Client: The target is a DUF7153 domain-containing protein, and I have a 91-residue minibinder for it. What is the site like?

Target sequence: MCNGAGYEEVASIIKPSLDDPIPNRTGYIISAFRVFPGEDREKLEKNWLTWTGARQVYASLPRHLGLRRLTFHKKLFPDGGITYVLMCECSALVQHVTEALVFVDHLRARCCGYTALYRPVDVF

Starting binder: SARERAERSAAELRRFFGDDARVVEIELVALETGRRVRLPAVEIEFDPGRVFYLLDEESLREADPELARGRWVVPGRRSARVLVPLAERVQ

In silico complex, binder last:
């Protein structure tokens, strides 16, 4: 089974217990960054908090959005460049969508890459 | 069409996520009625047991206007999440 295909989590700031259930209303802020081979990848991976916007999320995301997991991922099988992903799980995102969108717009203004806000459709 | 929108989304996402962003067909099952809807979605697997299926909002509404009002599951994938972008922009 190709478990872990695509991306590997390589760092985190906030990570809940493995047994904690994911709230049904959990939304996501997902950022993806493509880095070309000429970059110093070891330095980028050590300093991920500064260039991904993760420090800004941790420090400035409104607390009532319920940030519960903030993780940094690296693409396992590069295809010419390397992609890094920042994933932010927020337990109350969908209750405060307008405020979340304003925050995401601020992240987008600072970052070269992909940043998007996602809401769940499925309900378990 | 829903397939064309999914393929365009996947192509855009590949610029950042790489070749792991691909279009697959998924099935959603309504909890209350058992009704089944099949949709193209962009599949991204991050780590073991965390598969995200990304759907376009327009395609959801076209497939079944009741999707937003119902409760749905993806059969056979307990850890899968089905997500819709609220503000997707490539900049």
């Amino acid at each position: 089974m190709c478990n872990g295909a695509g991306y590997e989590e390589v760092a985190s700031i906030i990570k809940p217990s493995l047994d904690d259930p994911i709230p049904n209303r959990t939304g996501y802020i997902i950022s993806a960054f493509r880095v070309f081979p000429g970059e110093d990848r070891e330095k980028l991976e050590k300093n991920w908090l500064t260039w991904t916007g993760a420090r800004q999320v941790y420090a400035s995301l409104p607390r009532h959005l319920g940030l519960r997991r903030l993780t940094f991922h690296k693409k396992l099988f590069p295809d010419g460049g390397i992609t890094y992903v920042l994933m932010c799980e927020c337990s109350a995102l969908v209750q405060h969508v307008t405020e979340a969108l304003v925050f995401v717009d601020h992240l987008r203004a600072r970052c070269c890459g992909y940043t998007a806000l996602y809401r769940p459709v499925d309900v378990f | 069409s829903a397939r064309e929108r999914a393929e365009r989304s996947a192509a855009e996402l590949r610029r950042f996520f790489g070749d792991d962003a691909r279009v697959v067909e998924i099935e959603l099952v309504a909890l209350e009625t058992g009704r089944r809807v099949r949709l193209p979605a962009v599949e991204i697997e991050f780590d073991p047991g965390r598969v995200f299926y990304l759907l376009d909002e327009e395609s959801l509404r076209e497939a079944d206007p009741e999707l937003a009002r119902g409760r749905w599951v993806v059969p056979g994938r307990r850890s899968a999440r089905v997500l819709v972008p609220l503000a997707e922009r490539v900049q």

Consultant: The site is mainly a set of target strands carrying aromatic and aliphatic side chains, including Y7, Y28, I30, V85, M87, Y114 and Y118. The binder covers them with F16 and F17 from its first helix, F46 from its second strand and F52 from its third. Its fourth strand pairs, backbone to backbone, with target L117, R119 and V121. All structures and outcomes here are computed predictions, not laboratory measurements.

Client: Take that binder as the working design. How would you describe the impact of R15N/F46L/L83Y on binding?

Consultant: Negative, according to the prediction. The smaller leucine at binder position 46 keeps target Y7 and V85 but no longer reaches target M87. Tyrosine at 83 retains the leucine's partners and adds target R119, while position 15 only grazes the target either way. Poorer hydrophobic coverage or an awkward tyrosine could be responsible.

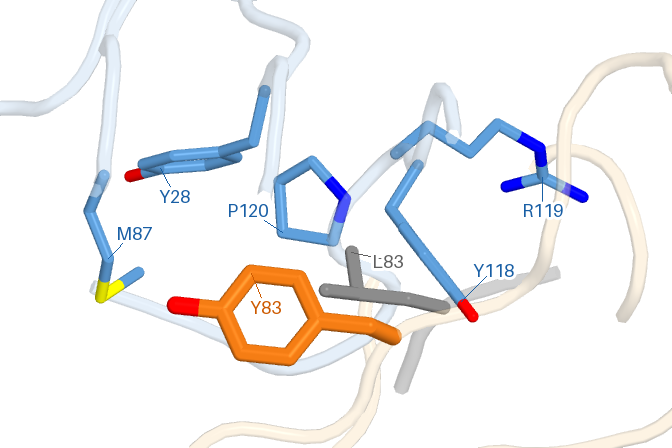
L83Y beside target Y28, Y118 and P120, with the old side chain gray, the new one orange and target residues blue. Only one of the repeated predictions is pictured each time, with dashes for its possible hydrogen bonds; only those that persist from model to model count as bonds in the text.

Client: Should E45N/F52A go into the affinity-maturation round?

Consultant: No; it seems to undermine predicted binding. Binder F52 rests against target Y28, I30 and M87, whereas alanine makes no lasting contact, and the binder shifts. Position 45 is peripheral before and after. The missing ring is a plausible cause, though this variant does not isolate it.

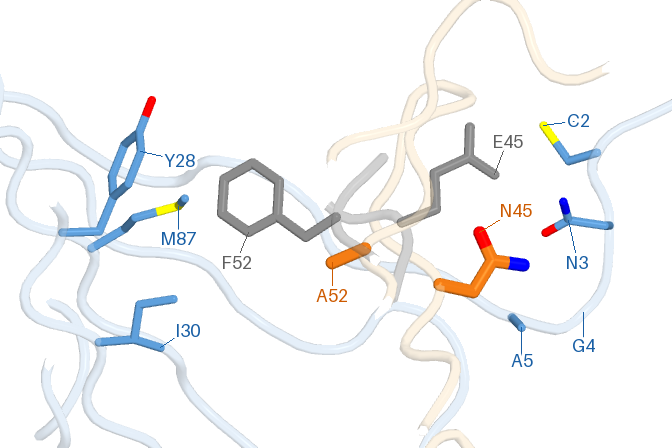
E45N/F52A with target residues including A5, Y28, I30 and M87.

Client: Would D20A/R81Y hurt how this binder sticks to the target?

Consultant: No, the prediction shows no real effect. The binder's loop loses the salt bridge from D20 to target K75. In the fourth strand, position 81 exchanges a hydrogen bond to target Y28 for packing against target Y28, R119 and P120, and the pose moves. These changes may cancel or may each matter little. Neither is kept.

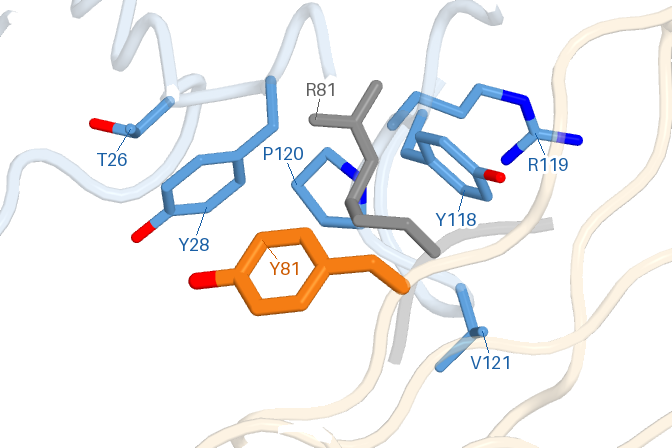
R81Y near target Y28, R119 and P120, with the old binder overlaid on the new pose.

Client: Assess whether the P48L/L83Y/L86S variant is likely to gain or lose affinity.

Consultant: It is predicted to lose affinity. Binder L86 nestles against target V97, L117 and R119 and shares a backbone hydrogen bond with that L117; the small, polar serine holds none of this. Tyrosine at 83 only brushes the target in the altered pose, and loop position 48 stays clear. A loosened fourth strand is the likely explanation.

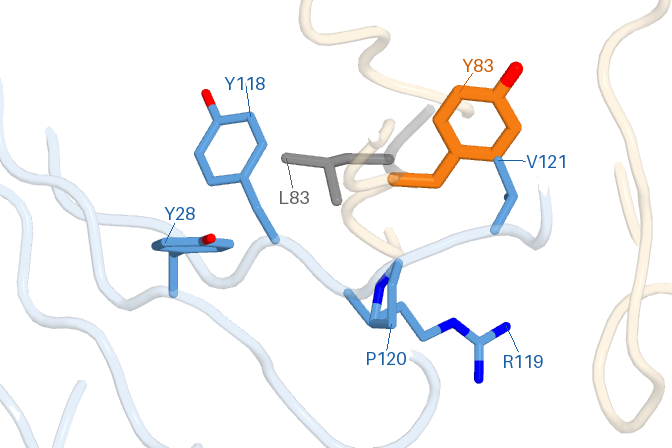
L83Y with target Y28, Y118, R119, P120 and V121.

Client: Gain, loss or no change from V73A/P85H/L86F?

Consultant: No change is predicted, so the working design stands. Although the binder shifts, phenylalanine at 86 preserves the leucine's packing and backbone bond, and histidine at 85 lies against target Y118 as proline does. Alanine at loop position 73 picks up target F124. Position 86 appears to have room for a larger hydrophobic group.

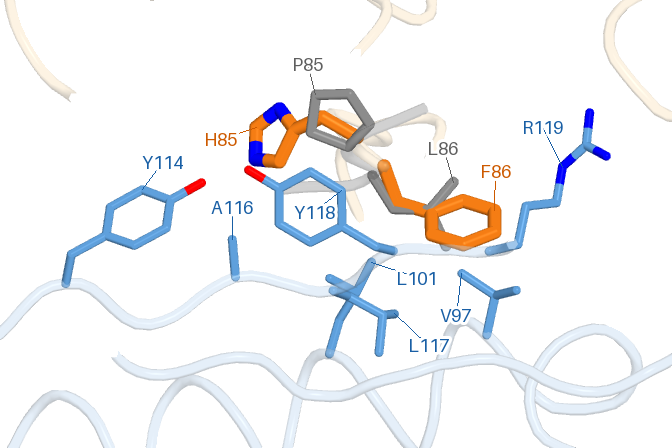
P85H/L86F among target V97, L117, Y118 and R119.

Client: How would you describe the impact of D47N/P85L?

Consultant: Positive, the prediction says, and both mutations enter the working design. Asparagine at 47 removes a negative charge near target E9. Leucine at 85 still meets target Y118, but further along, binder A87 now touches target L101 and pairs with the backbone of target L117, while binder E88 reaches target A116. Proline lacks a backbone NH and fits strands poorly, so replacing it may extend the pairing. Reduced repulsion may also contribute.

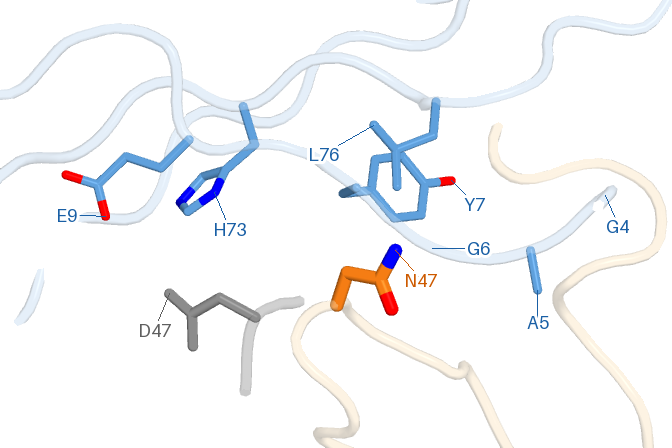
D47N near target G6, Y7, E9 and H73.

Client: Should L54Y/V84D go into the maturation round?

Consultant: No; it is expected to weaken binding. Binder V84 pairs with the backbone of target R119 and lies against target R119 and V121. Aspartate loses all of that, the pose changes, and neighboring binder V82 lets go too. Tyrosine at 54 keeps target Y118 and adds target A116, so suspicion falls on the aspartate, a charged residue and a poor strand former.

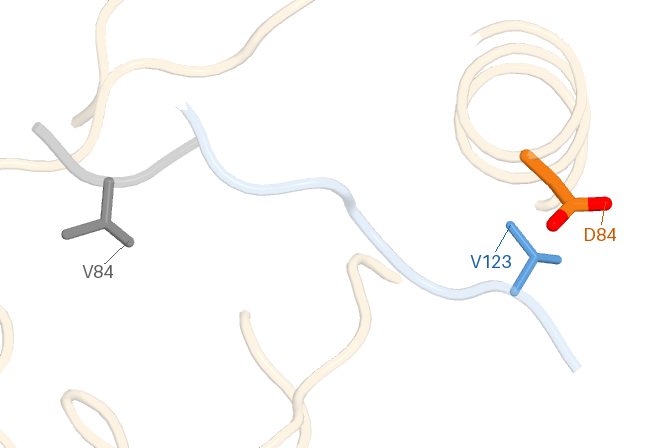
V84D and target V123, with the old binder overlaid on the new pose.

Client: Would A87L hurt how the binder sticks?

Consultant: Yes, it's predicted to hurt badly. Alanine fits against target L101 while its backbone bonds to target L117. Leucine only skims the former and loses the bond, and the salt bridge from binder R89 to target D105 disappears. The branched side chain probably cannot settle here without displacing the strand.

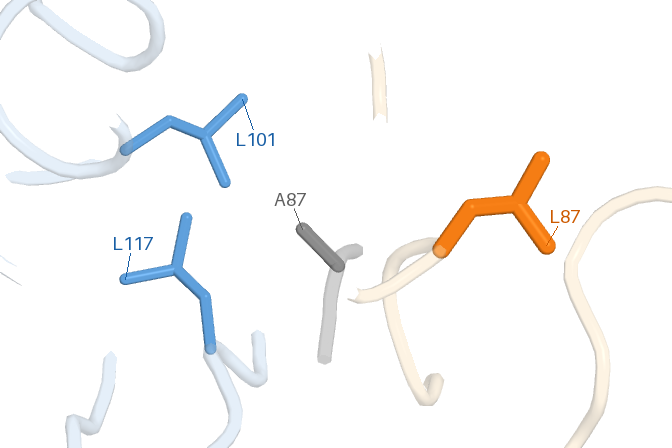
A87L beside target L101 and L117.

Client: Is S9A/L85P likely to gain or lose affinity?

Consultant: Likely to lose it, by the prediction. Helix position 9 has no stable target contact with either residue. Proline at 85 still touches target Y118, but the backbone bond between binder A87 and target L117 is gone. That bond appears when proline leaves and vanishes when it returns, supporting the idea that proline cuts the pairing short.

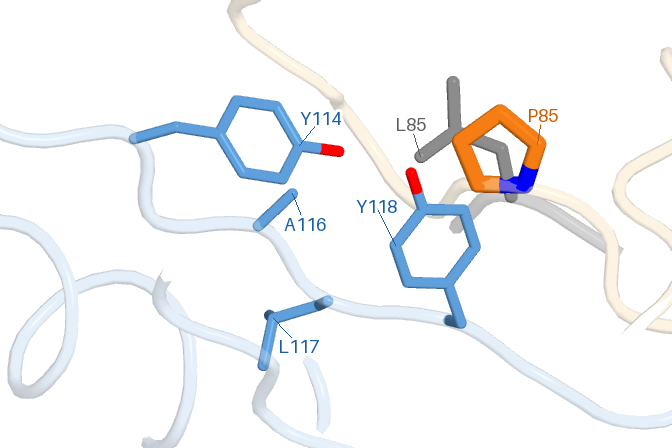
L85P with target Y114, A116, L117 and Y118.

Client: Gain, loss or no change from L83V?

Consultant: A large predicted loss. Binder L83 sits among target Y28, Y118 and P120, while valine, one carbon smaller, finds no steady partner. The binder moves, and its A87 loses the backbone bond to target L117. Hydrophobicity alone seems insufficient; leucine's reach probably helps anchor the whole strand.

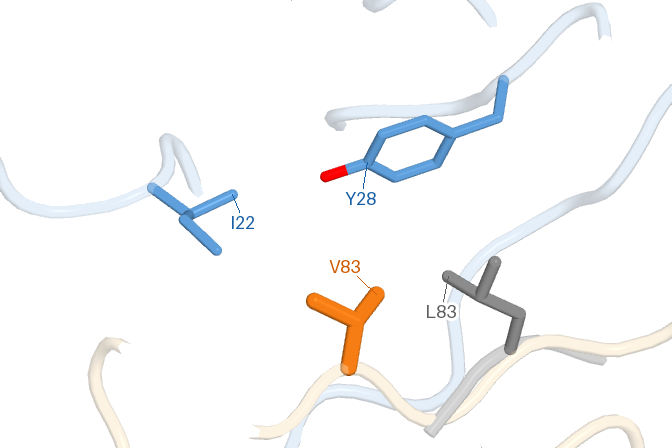
L83V with target I22 and Y28, the old binder overlaid on the new pose.

Client: How would you describe the impact of L86D/R89S?

Consultant: Strongly negative in the prediction. Aspartate at 86 keeps the backbone bond and gains a salt bridge to target R119, but gives up target V97. Serine at 89 finds target R108 and L117, at the cost of arginine's salt bridge to target D105 and backbone pairing with target T115. The new charge pair apparently cannot offset what the strand loses, though either mutation could dominate.

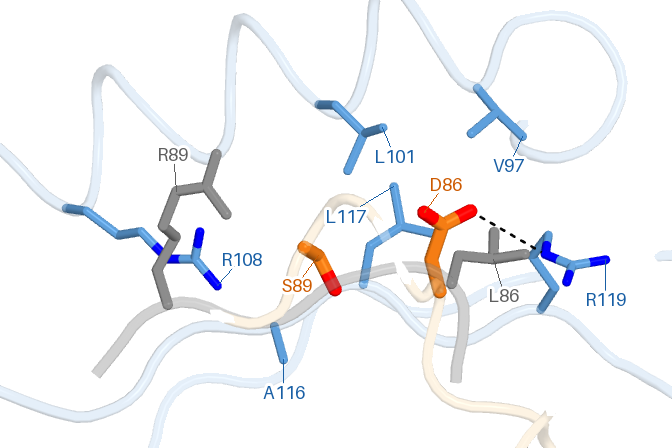
L86D/R89S near target L101, R108, L117 and R119, with the old binder overlaid on the new pose.

Client: Should D20E/F52V/R69I go into the maturation round?

Consultant: Optional; predicted binding seems unaffected, and they are left out. Glutamate at 20 preserves the salt bridge to target K75, and loop position 69 loses only a glancing contact. Valine at 52 no longer reaches target M87, which suggests that the phenylalanine ring is dispensable in this working design.

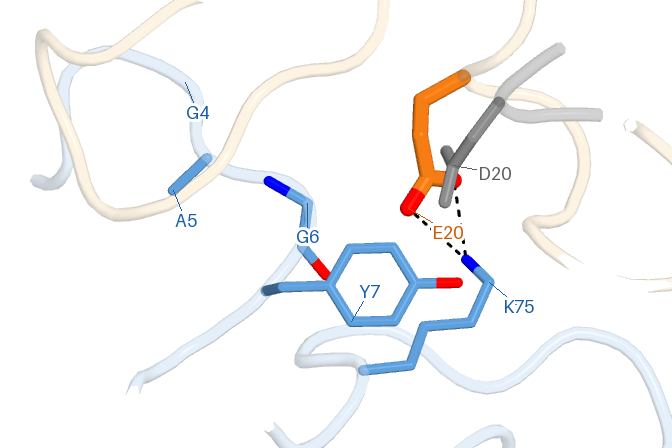
D20E near target G6, Y7 and K75.

Client: Would A87M hurt binding?

Consultant: No, no real effect is expected, and alanine stays. Methionine keeps both the contact with target L101 and the backbone bond to target L117. Size alone therefore does not explain the leucine result; an unbranched, flexible chain can probably bend out of the way.

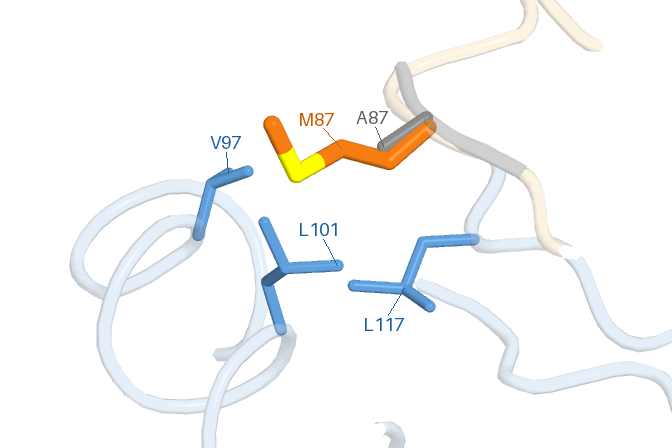
A87M with target V97, L101 and L117.

Client: Assess whether L83W is likely to gain or lose affinity.

Consultant: It is expected to lose affinity. Tryptophan retains target Y28, Y118 and P120 and extends to target I30 and M87, while binder V84 slips off target V121. The contacts do not readily explain the loss, although the bulky ring may strain the neighboring strand geometry.

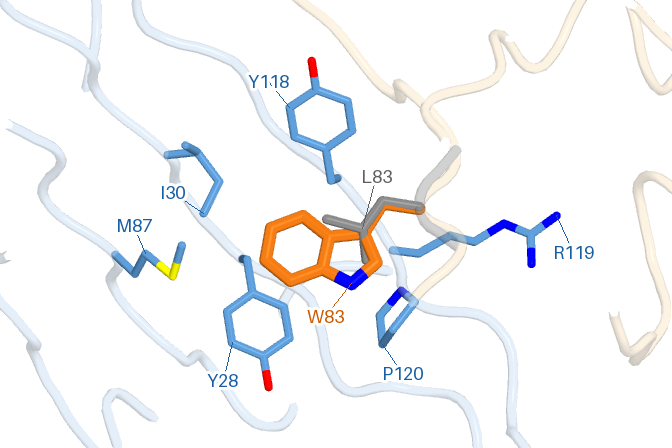
L83W among target Y28, I30, M87, Y118 and P120.

Client: Gain, loss or no change from L54H?

Consultant: A predicted gain, and it joins the working design. Leucine in this third-strand position simply leans on target Y118. Histidine keeps that contact, adds a hydrogen bond to the same tyrosine and reaches target Y114. A compact ring with polar nitrogens plausibly suits tyrosines, which offer both flat surfaces and hydroxyl groups.

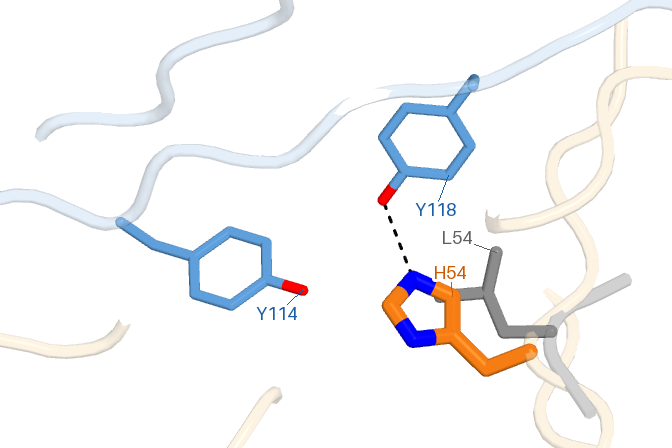
L54H beside target Y114 and Y118, with the old binder overlaid on the new pose.

Client: How would you describe the impact of F16L/G18A/E88N?

Consultant: Very negative, as modelled. Binder F16 spans target A32, G113 and Y114 and makes a backbone hydrogen bond to target T83; leucine retains only the tyrosine. Asparagine at 88 still touches target Y114 but loses glutamate's hydrogen bond to it. Position 18 hardly meets the target, yet replacing glycine could restrict its loop. Any of these may contribute.

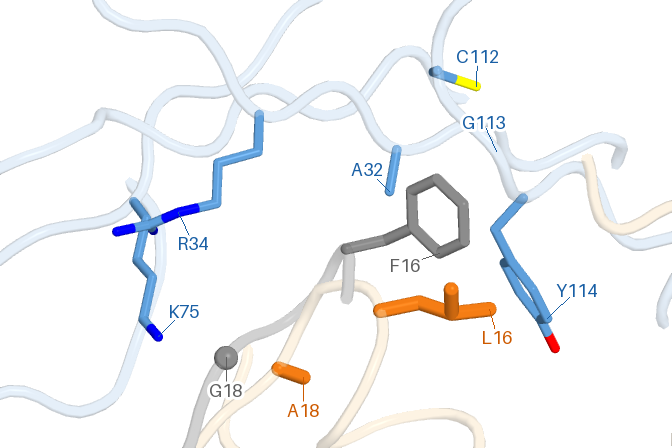
F16L/G18A with target A32, R34, K75, G113 and Y114.

Client: Should E45P/F46W/L55V go into the maturation round?

Consultant: Yes; it seems to boost predicted binding, and all three are carried forward. Proline at 45 settles against target A5, where glutamate only brushes the surface. Tryptophan at 46 keeps the backbone bond to target Y7 and the packing with target Y7, H73, V85 and M87, perhaps filling that patch more fully. Position 55 stays off the interface. No single mutation can take the credit.

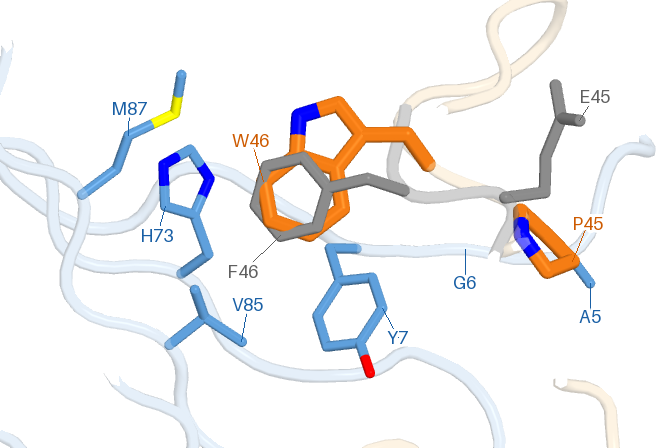
E45P/F46W with target A5, Y7, H73, V85 and M87.

Client: Would F16Y/A87W hurt how the binder sticks?

Consultant: Yes, it's predicted to hurt. Tyrosine at 16 reproduces the phenylalanine's contacts. Tryptophan at 87 keeps its backbone bond and adds packing with target V104 and L117, but its neighbors suffer: binder L85 leaves target A116, and binder L86 leaves target V97. The rigid ring may crowd the strand, though a cost from the new hydroxyl at 16 remains possible.

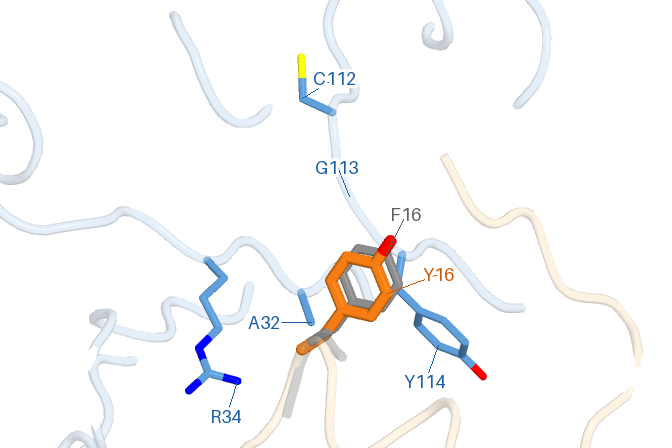
F16Y near target A32, R34, G113 and Y114.

Client: Is E12Q/L85N likely to gain or lose affinity?

Consultant: Likely neither; predicted affinity holds, and the working design is unchanged. Glutamine at helix position 12 meets target Y114 just as glutamate does. Asparagine at 85 loses target A116 but keeps target Y118 and hydrogen-bonds to the backbone of target L117. Avoiding proline here seems more important than being hydrophobic.

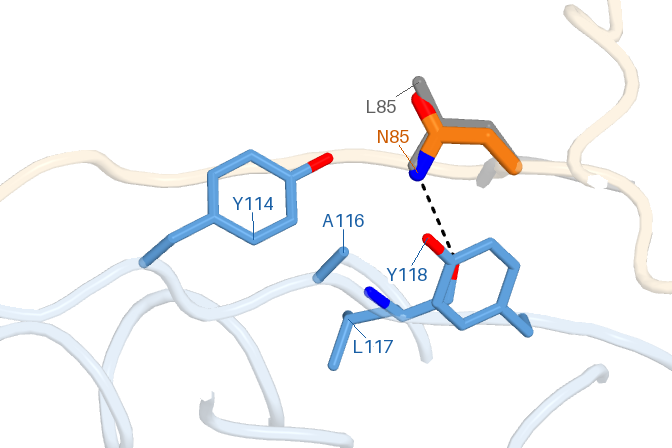
L85N with target Y114, A116, L117 and Y118.

Client: Which design comes out best overall?

Consultant: The one carrying E45P/F46W/D47N/L54H/L55V/P85L. It is predicted to be far better than the starting binder, and its interface is modelled with confidence.

Final sequence: SARERAERSAAELRRFFGDDARVVEIELVALETGRRVRLPAVEIPWNPGRVFYHVDEESLREADPELARGRWVVPGRRSARVLVLLAERVQ

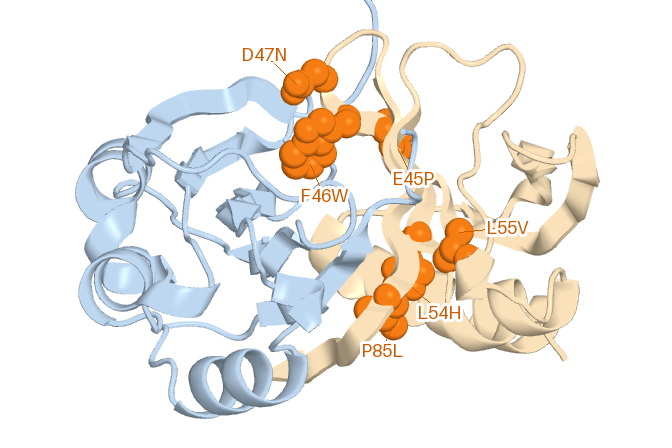
The whole final complex, with the target pale blue, the binder pale orange and side chains that differ from the start as orange spheres.

Client: What does this target want from a binder?

Consultant: The predictions favor, above all, a long fourth strand, from binder V82 to Q91, paired with the target backbone from V121 to G113. On that strand they prefer leucine at 83, where both valine and tryptophan do worse, and alanine or flexible methionine at 87, where leucine is very costly. Combined variants also point to valine at 84, leucine or asparagine at 85, leucine or phenylalanine at 86, and arginine at 89 facing target D105.

Elsewhere, they favor histidine at binder position 54 against target Y118. Less directly, they support a large aromatic at 46 over target Y7, V85 and M87, flanked by proline at 45 and a neutral residue at 47. Binder F16 and F17 hold the helix against target Y114 in the model, although F17 is never varied. Binder positions 20 and 81 look more forgiving.

The changes to avoid, on these predictions, are those that disturb the paired strand: proline at 85, a mismatched shape at 83 or 87, and probably aspartate at 84 or small polar and acidic residues at 86. An extra side-chain contact seldom seems to repay the loss of its neighbors' packing or backbone pairing.